Biochemist: The target is a KTSC domain-containing protein from Bradyrhizobium, possibly just one domain of it. What site does our 88-residue minibinder face?

Target sequence: MNSQEIIIHVRFAPNGRVIQISERPAKLTPNQWFDVLNTRASSAYRPLARGRGMFRLRRTAVDAFKQESTGAG

Starting binder: SILLLIMEKIFEVLKELLLNGKFKKARKYIGKETKNMTAEEKQQVLVFLHDEFEKVVKSLKKKGELKKAKKVADGFLDVVDVILGFRQ

Modelled complex:
């Protein structure tokens, strides 16, 4: 079974800071997690209305990004 | 699968509520329907609903109902917030 696609939702404050982002590892701030995703998977990003955005990614890719950003040492 | 049948029902109910401007009822409904779902089931619901509501919004835009399309899209984003636990 291939890993399913998941959606990571992002909400920005008016000043551009990330105030909420789903799937965030506990060790990372919302902006740090967004920066990881934007650096590694910018092509998967879609802006949404009302200061929102999303990444549509495979679970395996998200898990790899989490490991690289928190556990690689 | 049983989850697919559930997701299709959820879409039909949300579509009716959002098209009729019943945004608070839509948020209450989705909160109730997803509260006992696992994180993986919620993601499947999110992916399914995004795909279906993209079609709904595109159809409204093709009909020239741009104001309604915006309201439905905005109301759907609030529904997503409830599924993810972002919404108050």
């Amino acid at each position: 079974m291939n890993s399913q696609e998941i959606i990571i939702h992002v909400r920005f404050a008016p000043n551009g800071r990330v105030i909420q982002i789903s799937e965030r590892p506990a060790k990372l701030t919302p902006n740090q997690w967004f920066d990881v995703l934007n650096t590694r998977a910018s092509s998967a990003y879609r802006p949404l209305a009302r200061g929102r955005g999303m990444f549509r990614l495979r679970r395996t890719a998200v898990d790899a990004f989490k490991q690289e950003s928190t556990g690689a040492g | 699968s049983i989850l697919l049948l559930i997701m299709e029902k959820i879409f039909e109910v949300l579509k009716e509520l959002l098209l009729n401007g019943k945004f608070k009822k839509a948020r209450k409904y989705i909160g109730k329907e997803t509260k006992n779902m696992t994180a993986e089931e919620k993601q499947q619901v999110l992916v399914f609903l995004h795909d279906e509501f993209e079609k709904v919004v595109k159809s409204l835009k093709k009909k020239g109902e741009l104001k309604k399309a915006k309201k439905v899209a905005d109301g759907f984003l609030d529904v997503v917030d409830v599924i993810l636990g972002f919404r108050q």

Structural biologist: Mostly strands, where the target presents I6, I7, H9, L48 and A49 alongside the positively charged R50, R52 and R56. The binder covers them with helices 3 and 4, and its terminal loop lies against target Q20, I21 and S22. Every structure and binding outcome here is computed, not measured.

Biochemist: Does R to K at position 87 weaken the interaction?

Structural biologist: No, the predicted interaction tightens. In the binder's terminal loop, R87 has no stable partner, whereas K87 hydrogen-bonds through its backbone to target R11, and neighbouring F86 gains contact with target H9. Lysine may help by letting the loop settle differently. It joins the parent sequence, the best design so far, on which each step builds.

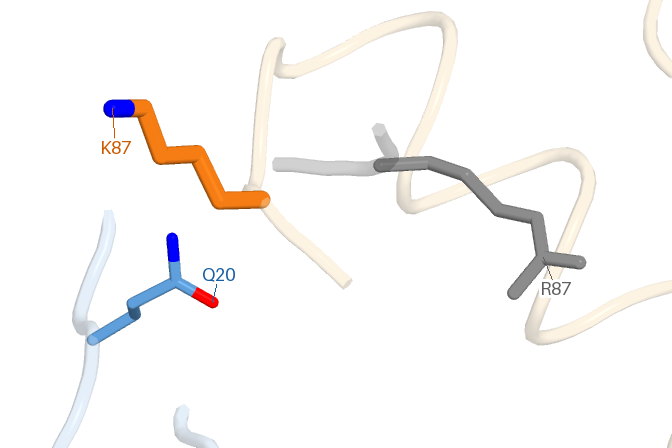
R to K at position 87 near target Q20, with the old side chain gray, the new one orange and the target blue. Throughout, dashed lines are the polar contacts of just the one model drawn; the text goes by what most predictions agree on, which may be fewer bonds.

Biochemist: Is Q to N at position 88 likely to hurt?

Structural biologist: No, predicted binding stays about the same. The binder's terminal glutamine only grazes target R11 and R52, and asparagine grazes R11, so little seems at stake. Q88 stays.

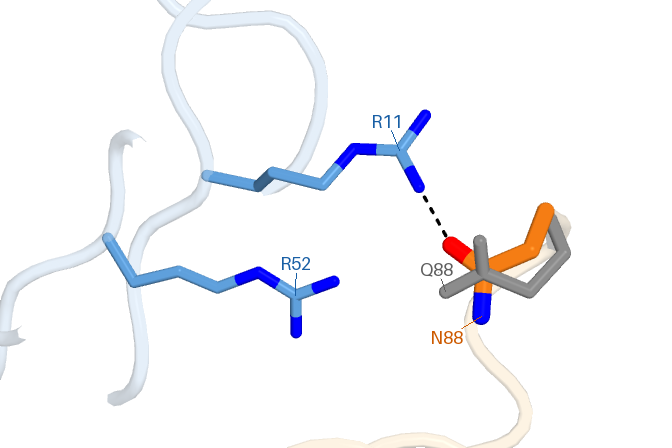
Q to N at position 88, with target R11 and R52.

Biochemist: True or false: F to Y at position 86 boosts affinity.

Structural biologist: False; predicted affinity goes down. Binder F86 rests against target H9, Q20, I21 and S22, but tyrosine keeps only Q20. Binder L84 also leaves target S22, and K87 loses its bond to target R11. The added hydroxyl may displace the loop, and F86 is retained.

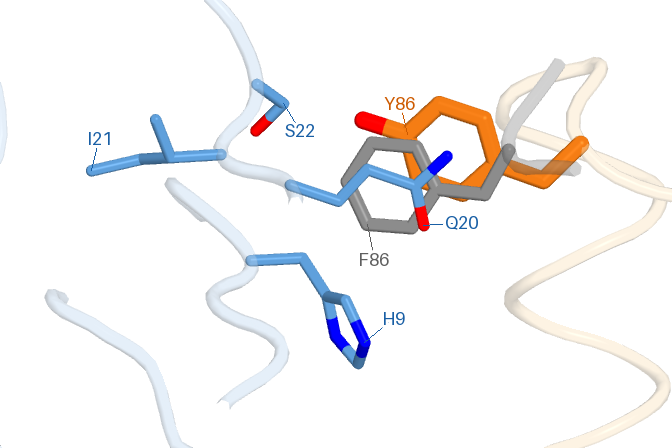
F to Y at position 86, with target H9, Q20, I21 and S22.

Biochemist: Classify V to I at position 47 as affinity-enhancing, affinity-reducing or neutral.

Structural biologist: Neutral, as modelled. On helix 3, valine covers target I6 and I7, while isoleucine covers E5 and I7. The extra carbon seems to shift the packing without improving it, so V47 stays.

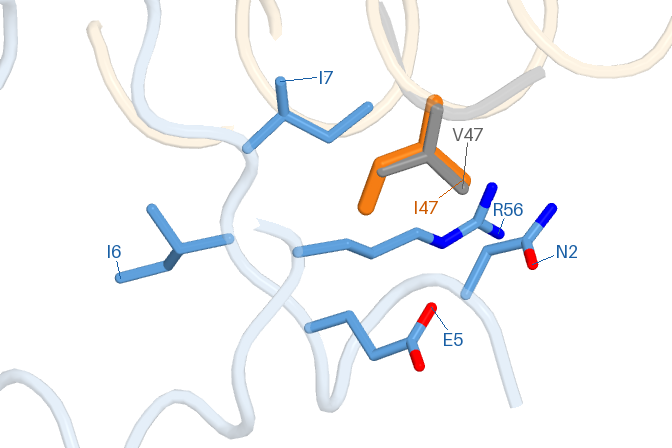
V to I at position 47, with target E5, I6 and I7.

Biochemist: Would the binder bind better or worse after L to I at position 46?

Structural biologist: Better, by prediction. This helix 3 leucine skims target I7, and isoleucine skims I7 and H9. Farther away, binder L77 gains packing against target L48 and R52, so the altered branching may act indirectly on how the helices sit. The parent sequence takes I46.

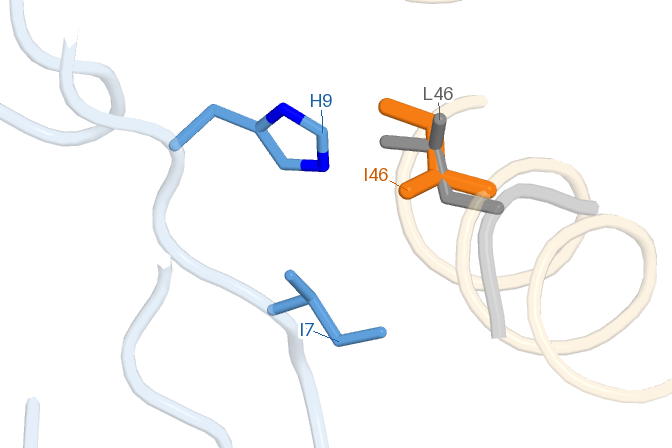
L to I at position 46, with target I7 and H9.

Biochemist: Does V to L at position 80 weaken the interaction?

Structural biologist: No, the modelled interaction is essentially unaffected. Valine on helix 4 sits against target H9, which leucine only brushes. Binder H50 loses its hydrogen bond to that histidine and L77 leaves target L48, but binder I46 settles onto target I7, perhaps compensating. V80 remains.

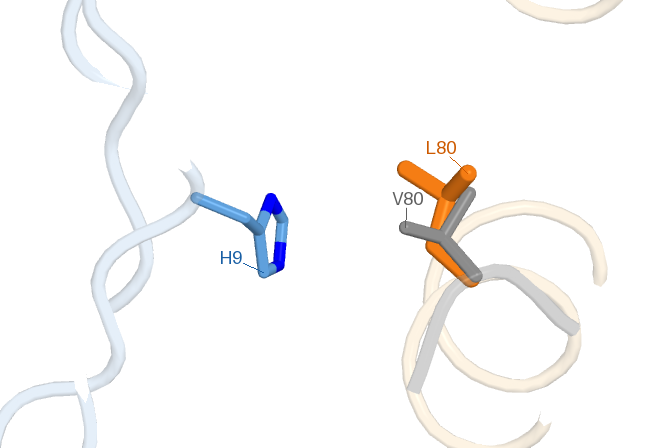
V to L at position 80, with target H9.

Biochemist: Is F to W at position 86 likely to hurt?

Structural biologist: No, binding is expected to stay similar. Tryptophan preserves the loop's contacts with target H9, Q20, I21 and S22, suggesting room for a larger ring. However, binder L77 loses target L48 and R52, and binder D78 loses its salt bridge to R52. The mutation is not kept.

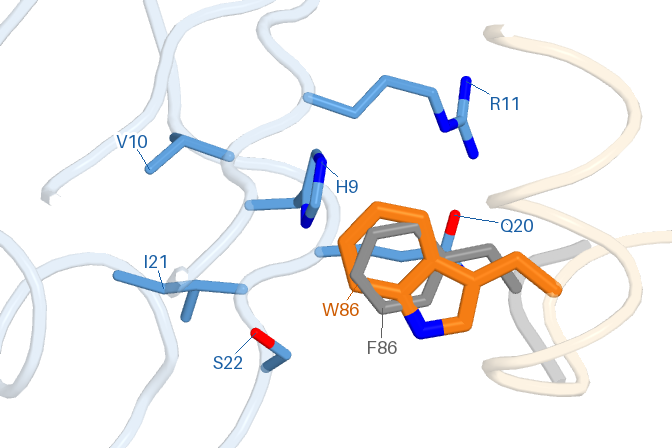
F to W at position 86, with target H9, Q20, I21 and S22.

Biochemist: True or false: E to D at position 40 boosts affinity.

Structural biologist: False; computed affinity stays level. Either acid on helix 3 forms a salt bridge with target R59, so the shorter reach appears sufficient. E40 stays.

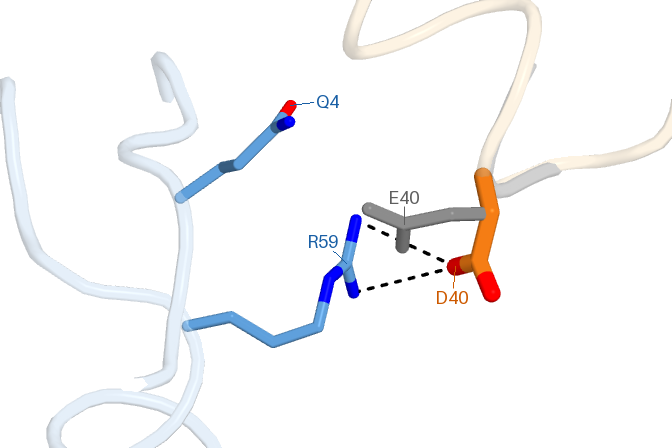
E to D at position 40, with target Q4 and R59.

Biochemist: How would you classify D to R at position 78?

Structural biologist: Neutral in the prediction. Aspartate on helix 4 pairs with target R50 and R52, whereas arginine puts a positive charge beside them, and binder D74 loses its backbone hydrogen bond to R50. These changes look unfavorable and don't explain the tolerance. D78 stays.

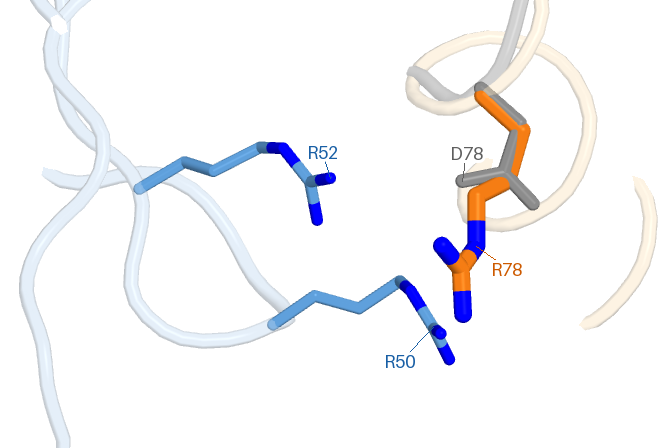
D to R at position 78, with target R50 and R52.

Biochemist: Is binding better or worse after D to E at position 81?

Structural biologist: Better, as computed. This helix 4 acid keeps its salt bridge to target R52 and now also packs against and hydrogen-bonds to target H9, plausibly thanks to the extra methylene. Binder I46 gains packing on target I7, and the F86 backbone bonds to target Q20.

There are apparent costs: binder H50 gives up its bond to target H9, binder L77 and D78 lose target R52, and binder K87 approaches the similarly charged target R50. E81 enters the parent sequence.

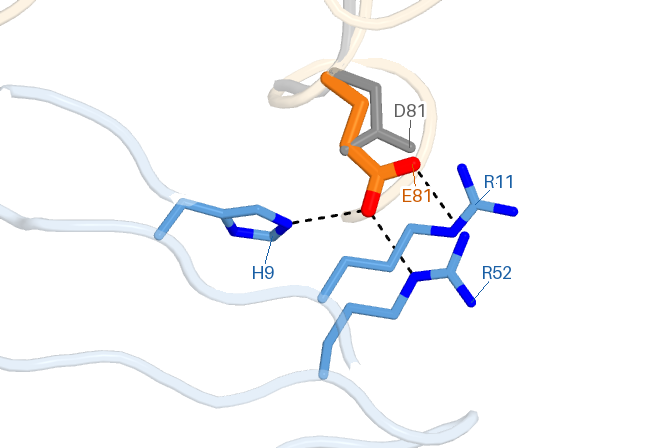
D to E at position 81, with target H9, R11 and R52.

Biochemist: Does V to Q at position 47 weaken the interaction?

Structural biologist: Yes, it is predicted to weaken it. Glutamine touches target E5 and I7 and hydrogen-bonds to the E5 backbone, but leaves I6. Isoleucine also leaves I6 without penalty, so the likelier problem is a flexible, polar side chain on a hydrophobic patch. V47 is retained.

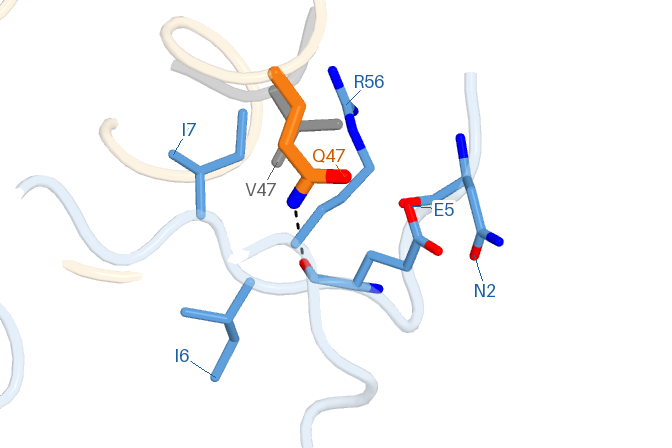
V to Q at position 47, with target E5, I6 and I7.

Biochemist: Is E to N at position 81 likely to hurt?

Structural biologist: Yes, predicted binding is far worse. Short, neutral asparagine loses target H9 and only skims R52, with no salt bridge. Binder L77 leaves target A49, and F86 loses its backbone bond to target Q20. Binder H50 re-engages target H9, apparently without making up the loss. E81 stays.

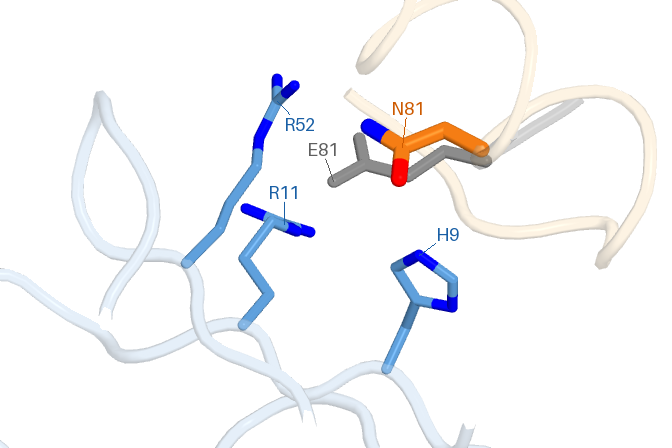
E to N at position 81, with target H9, R11 and R52.

Biochemist: True or false: E to W at position 81 boosts affinity.

Structural biologist: False; predicted affinity stays level. Tryptophan gives up the salt bridge but spreads across target H9, V10, R11, Q20 and R52, hydrogen-bonding to Q20. Binder H50 and D78 regain contacts, while I46, L77 and F86 lose some. Broad packing seems able to replace charge here, though the parent sequence keeps E81.

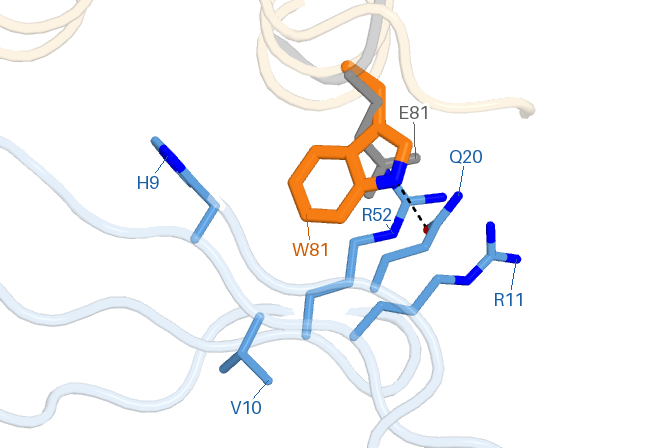
E to W at position 81, with target H9, V10, R11, Q20 and R52.

Biochemist: Classify Q to A at position 43: enhancing, reducing or neutral?

Structural biologist: Neutral, by prediction. Glutamine on helix 3 lies against target I6 and hydrogen-bonds to E23 and the I7 backbone. Alanine keeps only I6, while binder E54 gains a salt bridge to target R46. Those hydrogen bonds may be dispensable or compensated. Q43 stays.

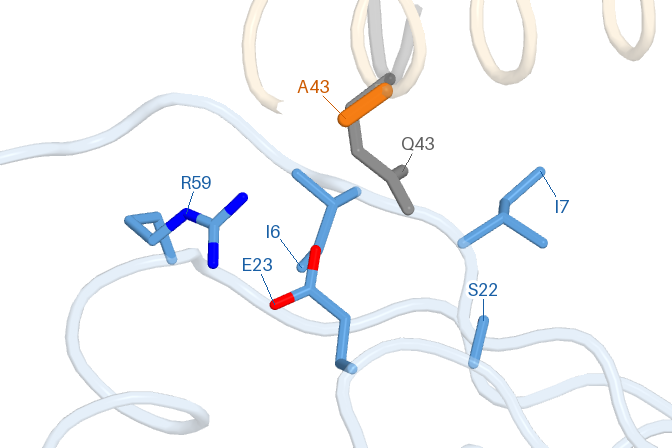
Q to A at position 43, with target I6, I7 and E23.

Biochemist: With the current parent sequence, is binding better or worse after F to Y at position 86?

Structural biologist: Neither, it is expected to be similar. Tyrosine again packs only against target Q20, but now hydrogen-bonds to the backbone of I21 and S22. That may offset the lost packing, unlike in the earlier step without binder I46 and E81. F86 remains.

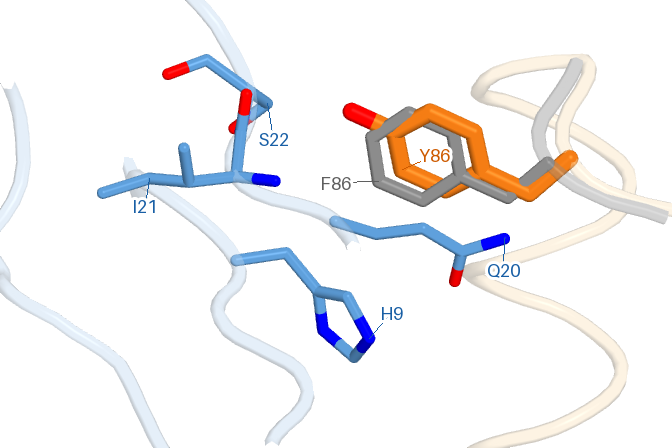
F to Y at position 86, with target H9, Q20, I21 and S22.

Biochemist: Does E to D at position 54 weaken the interaction?

Structural biologist: No, the computed interaction is essentially unaffected. This helix 3 glutamate has no lasting partner, and aspartate forms a salt bridge with target R46. Competition from water may limit that pair's value. E54 stays.

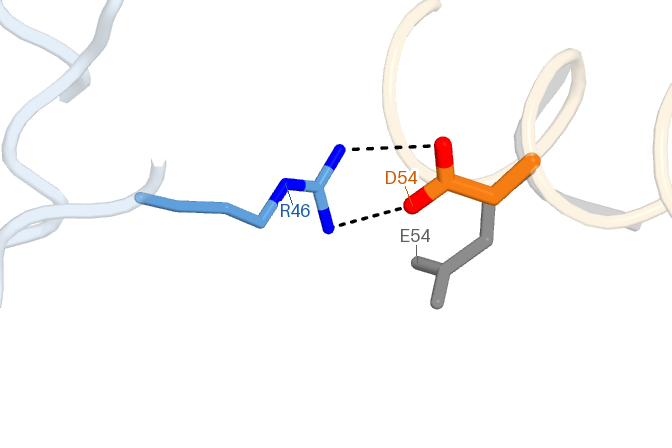
E to D at position 54, with target R46.

Biochemist: Is E to L at position 40 likely to hurt?

Structural biologist: No, predicted binding holds steady. Glutamate's hydrogen bond to target Q4 and salt bridge to R59 disappear, and leucine finds no stable replacement, suggesting that they contribute little. The mutation is set aside.

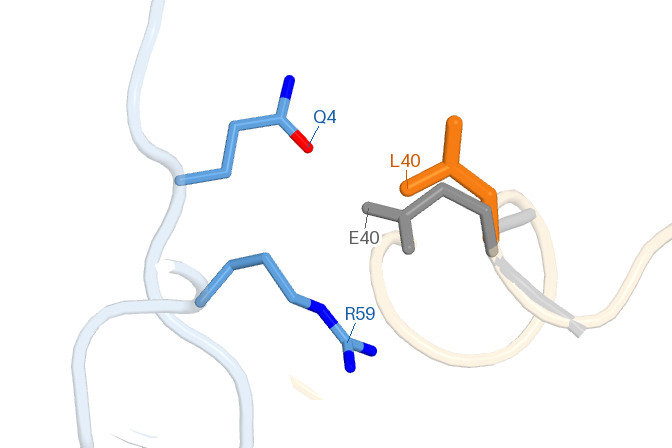
E to L at position 40, with target Q4 and R59.

Biochemist: True or false: E to K at position 40 boosts affinity.

Structural biologist: False; modelled affinity stays level. Lysine loses the bridge to target R59 and merely brushes Q4. Acidic, hydrophobic and basic residues all fare alike, so this position looks permissive. E40 stays.

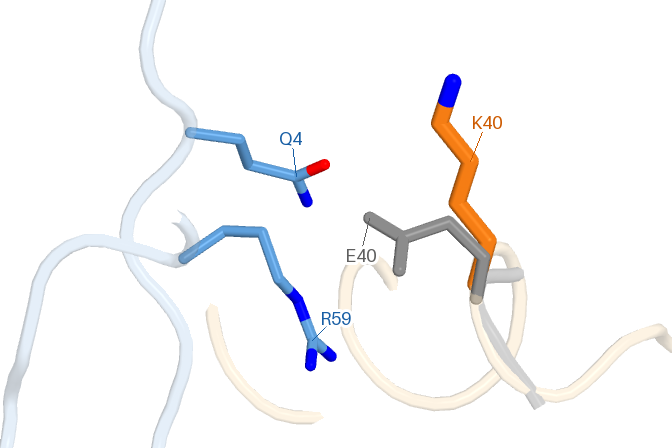
E to K at position 40, with target Q4 and R59.

Biochemist: How would you classify D to E at position 74?

Structural biologist: Neutral, as predicted. On helix 4, glutamate still leans on target R50 but lacks aspartate's salt bridge and backbone hydrogen bond to it. Binder Q43 loses its bond to target E23, while binder L77 gains target R52, possibly balancing the losses. D74 stays.

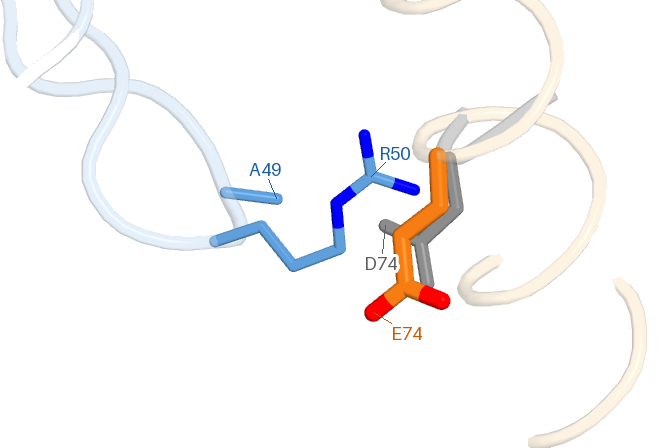
D to E at position 74, with target A49 and R50.

Biochemist: Which design is best overall?

Structural biologist: The one carrying R to K at position 87, L to I at position 46 and D to E at position 81. It is predicted to bind far better than the start, with a confidently modelled interface.

Final binder: SILLLIMEKIFEVLKELLLNGKFKKARKYIGKETKNMTAEEKQQVIVFLHDEFEKVVKSLKKKGELKKAKKVADGFLDVVEVILGFKQ

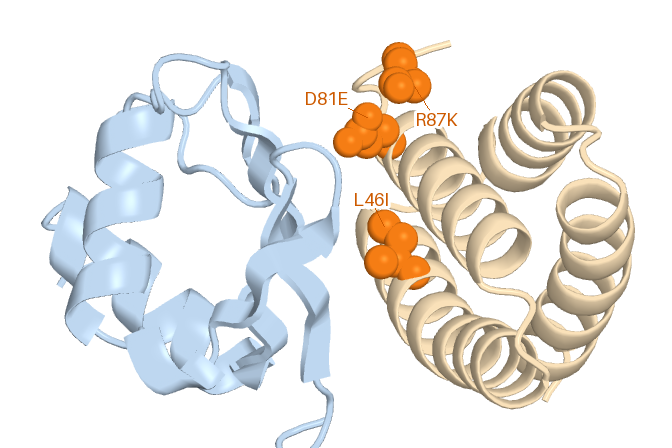
The whole final complex, with the target pale blue, the binder pale orange and side chains that differ from the start as orange spheres.

Biochemist: What does this target want from a binder?

Structural biologist: The predictions favor hydrophobic cover for its strands: binder I46 and V47 over the target's I6 and I7 patch, L77 against target L48 and A49, and V80 and L84 against target H9. Binder position 86 suits phenylalanine or tryptophan along target Q20 to S22, and lysine is favored over arginine at 87.

Binder position 81 appears to need a side chain that reaches both target H9 and R52, as glutamate and tryptophan do. Other binder acids face target arginines, but those at 40, 54, 74 and 78 tolerate the individual mutations tried. The predictions argue against short, neutral asparagine at 81 and polar glutamine at 47, and for caution with tyrosine at 86, which is at best neutral.